# Fitting an antibody to an aromatic and acidic surface on a DUF4240 protein

Exposed aromatic rings favor burial, while carboxylates and backbone amides are costly to bury without polar partners. This site, on a DUF4240 domain-containing protein from Actinomycetes, placed them side by side, so an antibody Fv had to cover the rings while satisfying their polar neighbors.

The target sequence, possibly one domain of the protein: MTDDGRRDLARMRASARVWPELRCEPGPDAGFPEDVNFERRAEVLRALQHDRRPGDLELVRWLLAQEVAQCRRSWGLAEETQLAGYLLAEYRQVEDVWLQWDLKSANFDTQCGYDGLYLVAAGVTATIEFVRASEHADRDAVLAYLHNADGVPEWSEPELAAWFAARREWFPATPG

The starting Fv: VH: QVQLQHSGGGLEQPGGSLRISCAASGFTLSNHNMSWVRQAPGKGLQWVSTIAGNGGSTHYADSVRGRFTVSRDTSKNMVYLQMNSLRVEDTALYYCVKLGDSEDFWGQGTLVTVSS VL: DIQMTQSPATLSVSPGETVTLSCRASQSVVNFLAWYRHKAGQAPMILVSGATTLQSGAPARFSGSGYGTEFTLTITSLQSEDFAVYYCLQHRNLPLTFGQGTKVEVK

Predicted structure:
Amino acid sequence: MTDDGRRDLARMRASARVWPELRCEPGPDAGFPEDVNFERRAEVLRALQHDRRPGDLELVRWLLAQEVAQCRRSWGLAEETQLAGYLLAEYRQVEDVWLQWDLKSANFDTQCGYDGLYLVAAGVTATIEFVRASEHADRDAVLAYLHNADGVPEWSEPELAAWFAARREWFPATPG
Amino acid sequence: QVQLQHSGGGLEQPGGSLRISCAASGFTLSNHNMSWVRQAPGKGLQWVSTIAGNGGSTHYADSVRGRFTVSRDTSKNMVYLQMNSLRVEDTALYYCVKLGDSEDFWGQGTLVTVSS
Amino acid sequence: DIQMTQSPATLSVSPGETVTLSCRASQSVVNFLAWYRHKAGQAPMILVSGATTLQSGAPARFSGSGYGTEFTLTITSLQSEDFAVYYCLQHRNLPLTFGQGTKVEVK
């Protein structure tokens, strides 16, 4: 975490007009498209890791949406992309299953490497009930994903709790 | 253009060690998962290991866990597979792979033979 | 681990025929499935990703279909280079798992 990340975070908290300065934006490179703002967003995400607040929910949603855009244009799954998903997961909002699915399905690397437990952060049963009642275009894909071969939920509430404990150790709030 | 160039490989005895490597050109490794896939003589394709993008979490098939280590050097754009405690069943053609949604990139493969 | 089962194990056909290869997953992989052609002495070549999306280097005679646990690859007007082994690969979860392969051989 750098002073620049803390400075950008403070600016973004003060005004949503700042947010587009950090949007996912392709560079001119002819090979794989690079996101010119990836590192700036990564520094903000690391600042959020150590100073997340209840009022940051919409900012964290926006930051994760930028990671989705980056992943859809490029291959890979960066640690800071996973950090964005974890920071959002800690708000425990069922409606964020859709943004988490957008990331999970964004490219090959996110499909195999991004944990499915991000989707059920608000609770396994609560998320499945919310998705089942939804009219979202991805409803059936997510329902299929959340169940195993026996037709029961892929994950349990104890597994979710253990997953959060592991994620907090991997992304500690206190610098270390 | 994207290329994955193998090096290393060869003959080793059971219980021995070998390191194989893969040089990437045409893209930067830092944000990408890289995988090793092998094919034993007369057998199908088998996933061996993956090293994730930035931060580099590593994943292994049960058959190699504890014996093989995948790593990378992003400054040299290299991926490595350190193979310890080799067994005859590790004999295979090993591919370094960038799996993707629109186009895969596969190295040419390097042969590892484990025999007495 | 998610098991991938391919059928048939071997298919004997003549050039110009249309063939269908099957791949079954032990649990839903949604559409996180790819098909590969593997000719002896060459690296595997991806044909289809996302279960149905033909890849840019793959001939138009290949098509994929399926969702969830049942998937097919269809080859119309089979050519000489299509006598090879075909694999499906799920990438829903690590470990990544391939089917055991279907060998397509000349009759």

Numbering runs sequentially along each chain, and antibody residues are marked VH or VL. In the starting model, VH lay against target W75 and D109, VL covered target W101 and Y145, and the two chains met around target F108. The structures were computed, and every gain, loss or lack of change in binding was likewise an estimate rather than a measurement. Each candidate was built on the best design so far, the template, and compared with it.

## 1. VH G100->E

VH G100, in CDR-H3, only grazed target W75 and F108. With glutamate there, predicted binding was greatly reduced, and no reliable pose emerged. The side chain may have crowded the rings, or the loop may have needed glycine's backbone freedom.

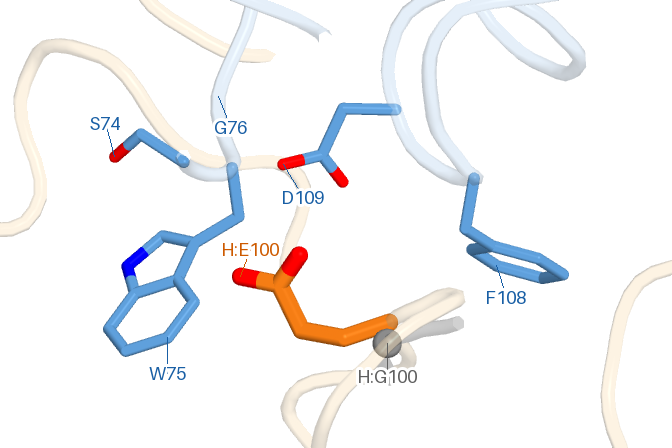
VH G100->E near target W75, F108 and D109, with the old residue gray, the new one orange and the target's residues blue. The close-ups each come from a single predicted structure, whose polar contacts are dashed; the text counts only contacts that most of the models share.

## 2. VH N31->F + VH G55->T

VH N31 in CDR-H1 made a backbone-to-backbone hydrogen bond with target L77, while VH G55 in CDR-H2 brushed target E79. The double mutant was predicted to bind more weakly. Its placement was uncertain, and the cost could not be assigned to either mutation.

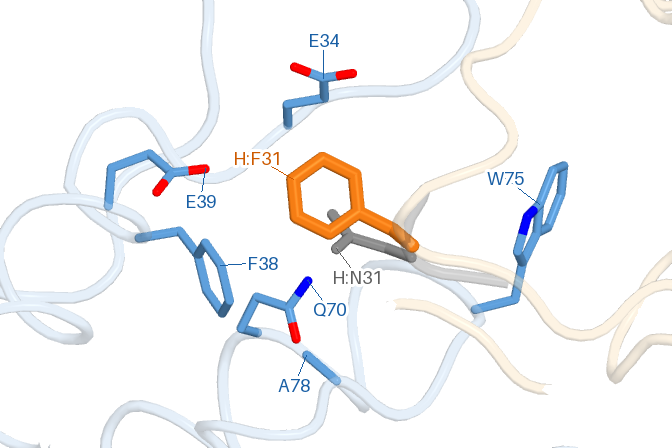
VH N31->F beside target F38, W75 and A78.

## 3. VL F32->L

The ring of VL F32, in CDR-L1, rested against target W101, S105 and Q111. Leucine was expected to reduce affinity sharply. The complex could not be modelled with confidence, but since leucine is also hydrophobic, the ring's breadth and flatness probably mattered.

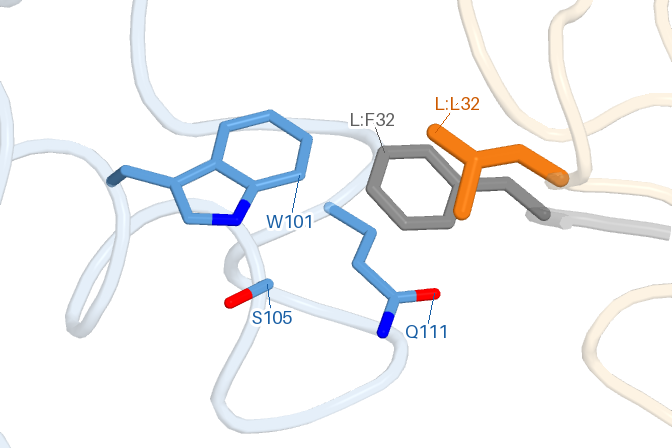
VL F32->L, laid onto the template's pose, with target W101, S105 and Q111.

## 4. VH G100->K

This candidate put lysine in place of the glycine that skirted target W75 and F108. Predicted binding was again greatly reduced, with no dependable pose. Opposite charges had fared alike, suggesting a problem of space or loop shape.

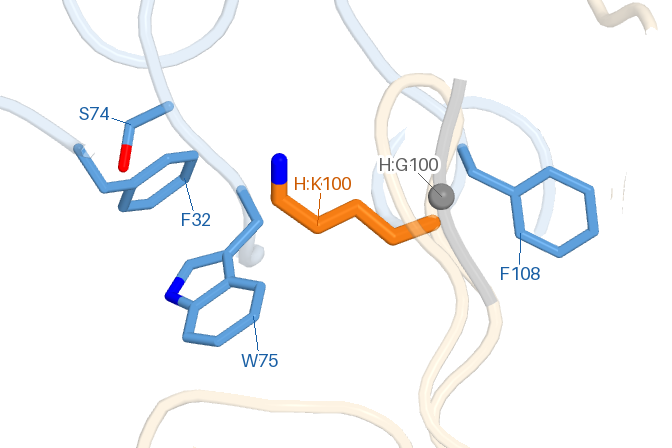
VH G100->K near target F32, S74, W75 and F108.

## 5. VH G100->M

Methionine brought a flexible, uncharged side chain to the same spot beside target W75 and F108. The candidate was predicted to bind far more weakly and had no well-defined placement. Methionine usually suits aromatic neighbors, so charge alone was unlikely to explain this position's sensitivity.

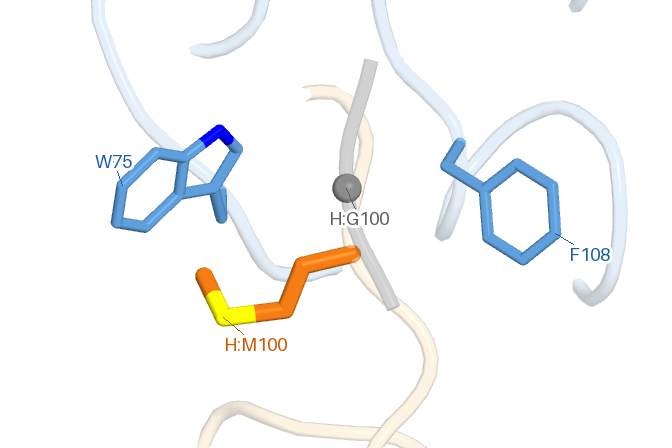
VH G100->M with target W75 and F108.

## 6. VH S102->G

VH S102, further along CDR-H3, made only glancing contact with target W75. Removing its side chain left predicted binding essentially unchanged, and the template was kept. Glycine had no lasting target contact, while VL Q27 gained packing on target N148 and VL L96 lost it on target F108. The serine hydroxyl apparently contributed little.

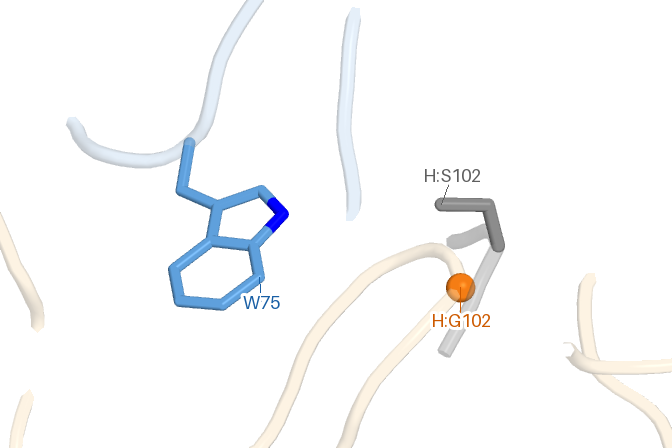
VH S102->G near target W75.

## 7. VH H32->A + VH D101->Y

VH H32 leaned on target W75, and VH D101 lay against target N107 and F108, hydrogen bonding to the latter's backbone. Together, the mutations were expected to reduce affinity severely. No trustworthy pose was found. Lost packing, a lost hydrogen bond or tyrosine's bulk could each have contributed.

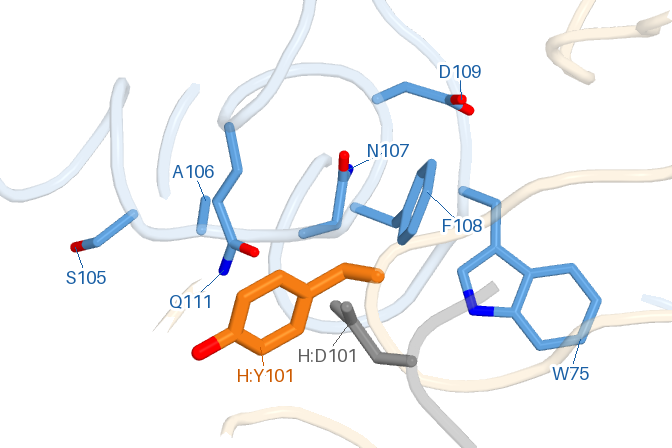
VH D101->Y, laid onto the template's pose, among target W75, N107, F108 and D109.

## 8. VL R92->N

In CDR-L3, VL R92 packed against target Y145 and hydrogen bonded to its backbone. The asparagine variant was predicted to bind much more weakly and could not be placed reliably. Asparagine can donate hydrogen bonds too, but it probably lacked the reach to do both of arginine's jobs.

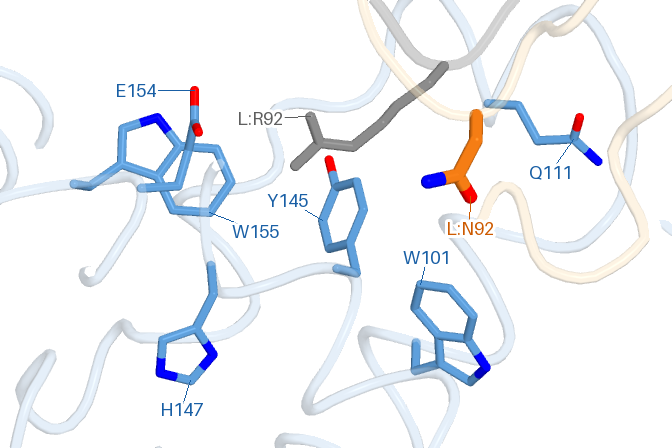
VL R92->N near target W101, Y145 and E154.

## 9. VH F105->W + VL R92->H

These mutations changed both sides of the interface, where VH F105 met target W75 and VL R92 met target Y145. Predicted binding was strongly reduced, and the pose was unresolved. Given candidate 8, losing arginine was a plausible cause, although the tryptophan's effect could not be separated.

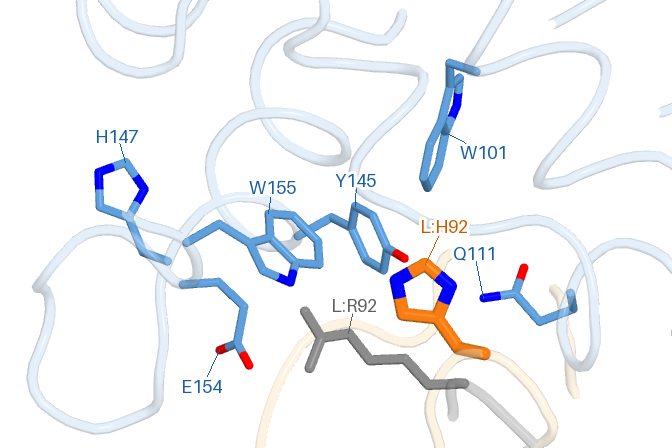
VL R92->H near target Y145, H147 and E154.

## 10. VH L99->D

VH L99 helped enclose target F108, along with VL L89, H91 and L96. Aspartate there greatly reduced predicted binding, leaving no convincing pose. It likely removed hydrophobic packing while forcing a carboxylate to shed water beside a nonpolar ring.

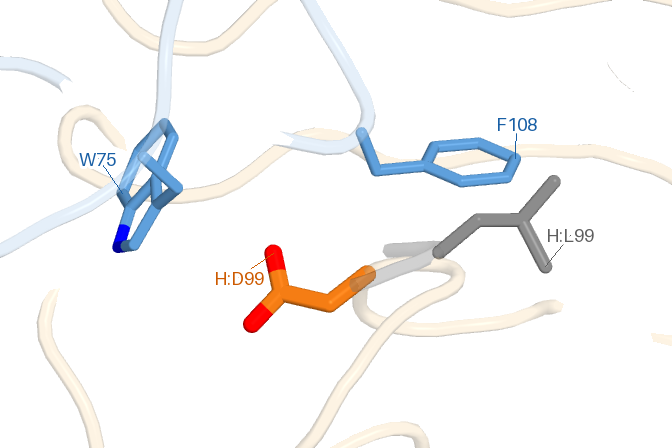
VH L99->D beside target W75 and F108.

## 11. VH S102->E

Still on the starting design, glutamate replaced the serine that brushed target W75. Predicted binding was improved, and this candidate became the template.

The glutamate made no persistent target contact. Elsewhere, VL H91 gained packing on target Q111 and VL R92 formed a salt bridge with target E154, while VL L94 and L96 lost their packing on target C112 and F108, respectively. The benefit may have been indirect, as the contacts did not clearly explain it.

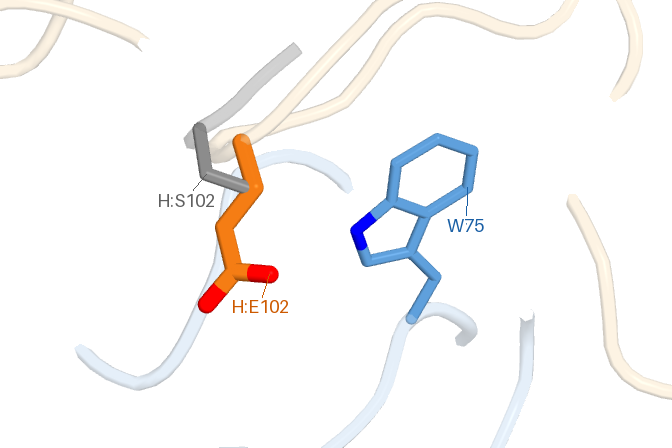
VH S102->E near target W75.

## 12. VH F105->L

VH F105, at the end of CDR-H3, set its ring against target W75. With leucine, the Fv was predicted to bind far more weakly.

Leucine kept no stable hold on the target. VH E103 picked up packing on target F32 and a hydrogen bond to target W75, but the salt bridge from VH K98 to target D109 disappeared, as did packing of VH N31 on target A78 and VH D101 on target N107. The phenyl ring probably both covered the tryptophan and helped seat the loop.

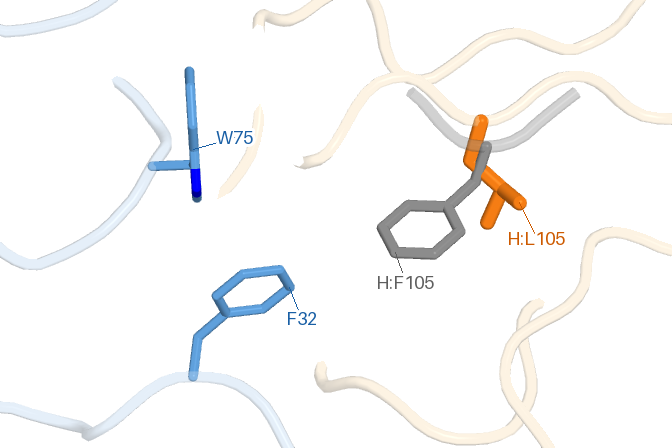
VH F105->L with target F32 and W75.

## 13. VH A52->L

VH A52, in CDR-H2, had no consistent contact with the target. Leucine was expected to enhance affinity substantially, and it joined VH E102 in the template.

The longer side chain reached target G113, and VH N33 gained a hydrogen bond to the backbone of target D109. A glycine in a helix leaves its backbone exposed, and leucine plausibly filled space over it that alanine could not span.

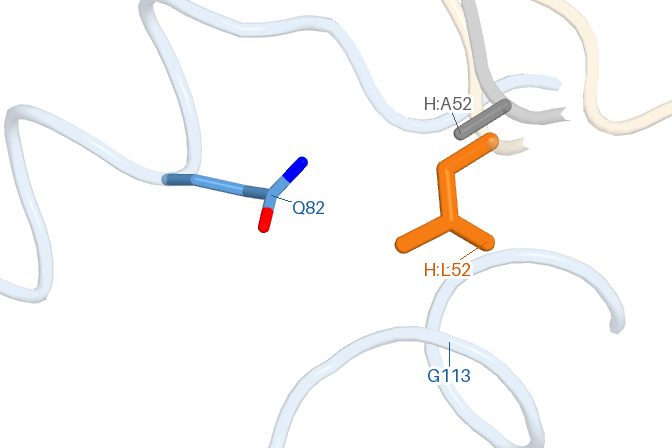
VH A52->L beside target Q82 and G113.

## 14. VH D101->N

VH D101 touched target N107 and F108 and hydrogen bonded to the latter's backbone. Exchanging it for the similarly shaped, neutral asparagine reduced predicted binding.

The hydrogen bond and the contact with target N107 survived, but packing shifted from target F108 to target W75. A carboxylate may have been the stronger partner for that backbone NH, which lay near the start of a helix, where negative charge is often favorable.

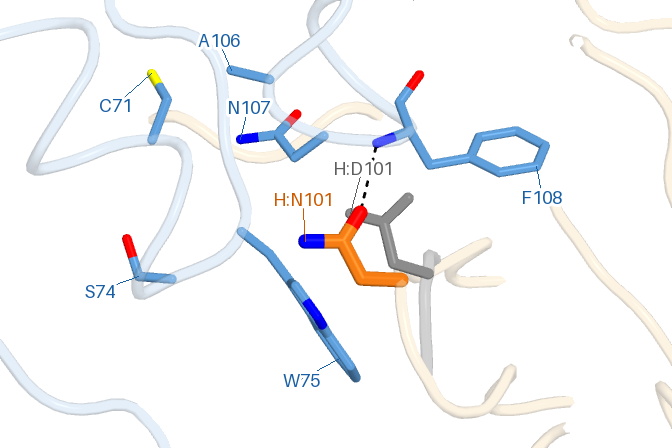
VH D101->N among target W75, N107 and F108.

## 15. VH H32->L + VH N33->A

In the template, VH H32 contacted target F32 and W75, while VH N33 lay against target D109 and hydrogen bonded to its backbone. The double mutant was predicted to bind more tightly, and both mutations were carried forward.

Leucine retained only the packing on target W75. Alanine still touched target D109, now hydrogen bonding to it through its own backbone. VL L94 regained packing on target C112, whereas VL Q27 left target N148 and VL R92 lost its salt bridge with target E154. Less polar side chains may have been cheaper to bury here, but neither mutation could be credited alone.

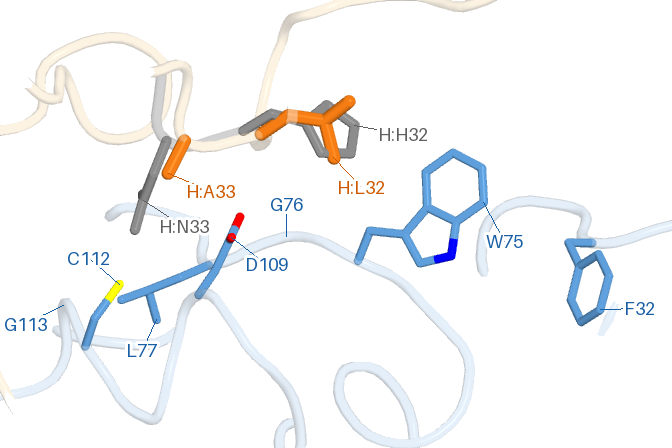
VH H32->L + VH N33->A with target F32, W75 and D109.

## 16. VH G100->F

Phenylalanine replaced VH G100, which in this template only skimmed target F108. Predicted binding was greatly reduced, and the mutation was not kept.

The ring did pack against target F32 and W75, but VL Q27 lost a hydrogen bond to target E154 and VL S28 lost contact with target A144. Accommodating it may have distorted CDR-H3 or shifted the Fv, consistent with the other replacements of this glycine.

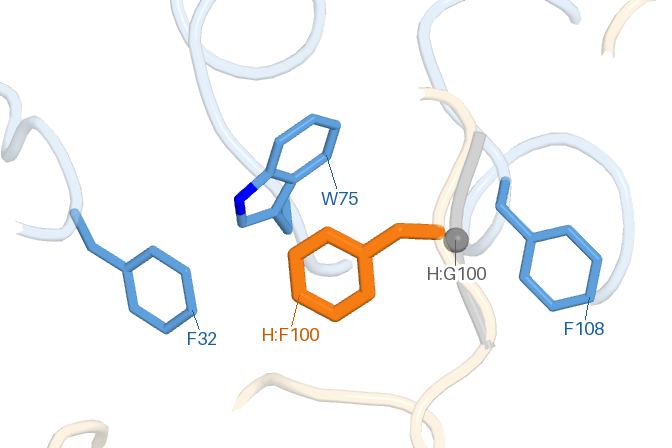
VH G100->F among target F32, W75 and F108.

## The resulting design and what the site favors

Candidate 15 was the best overall. It carried VH H32->L + VH N33->A + VH A52->L + VH S102->E, had a confidently modelled interface, and was predicted to bind far more tightly than the starting Fv.

Its sequence: VH: QVQLQHSGGGLEQPGGSLRISCAASGFTLSNLAMSWVRQAPGKGLQWVSTILGNGGSTHYADSVRGRFTVSRDTSKNMVYLQMNSLRVEDTALYYCVKLGDEEDFWGQGTLVTVSS VL: DIQMTQSPATLSVSPGETVTLSCRASQSVVNFLAWYRHKAGQAPMILVSGATTLQSGAPARFSGSGYGTEFTLTITSLQSEDFAVYYCLQHRNLPLTFGQGTKVEVK

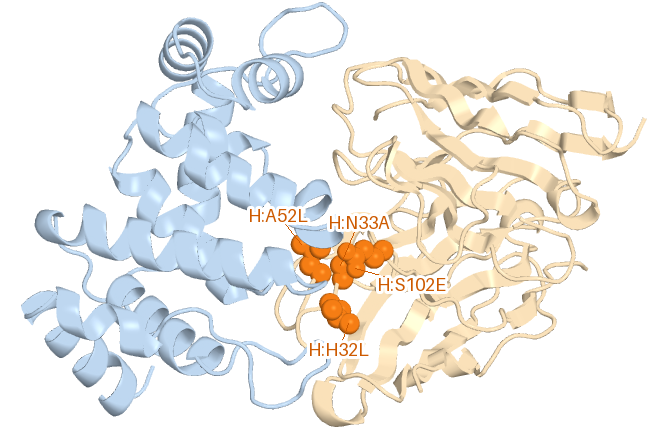
The final complex, with the target pale blue, the Fv pale orange and side chains that differ from the start as orange spheres.

The predictions favored well-fitted cover for the target's rings: a hydrophobic VH L99 on target F108, and aromatic side chains at VH F105 and VL F32 for target W75 and W101. Among polar contacts, they favored the carboxylate of VH D101 at the backbone of target F108 and the long VL R92 along target Y145. The salt bridge from VH K98 to target D109 and the packing of VL L89, H91 and L96 around target F108 also featured in the final model, though these positions were never varied.

The largest predicted gain came from reaching uncovered surface at target G113 with leucine at VH 52. Smaller gains came with leucine and alanine together at VH 32 and 33, and with glutamate at VH 102, for reasons that remained unclear.

The predictions argued against trading the two interface phenylalanines for leucine, putting an acid at VH 99, neutralizing VH D101 or shortening VL R92. They most consistently favored keeping glycine at VH 100, where acidic, basic, flexible nonpolar and aromatic replacements all carried a large predicted cost.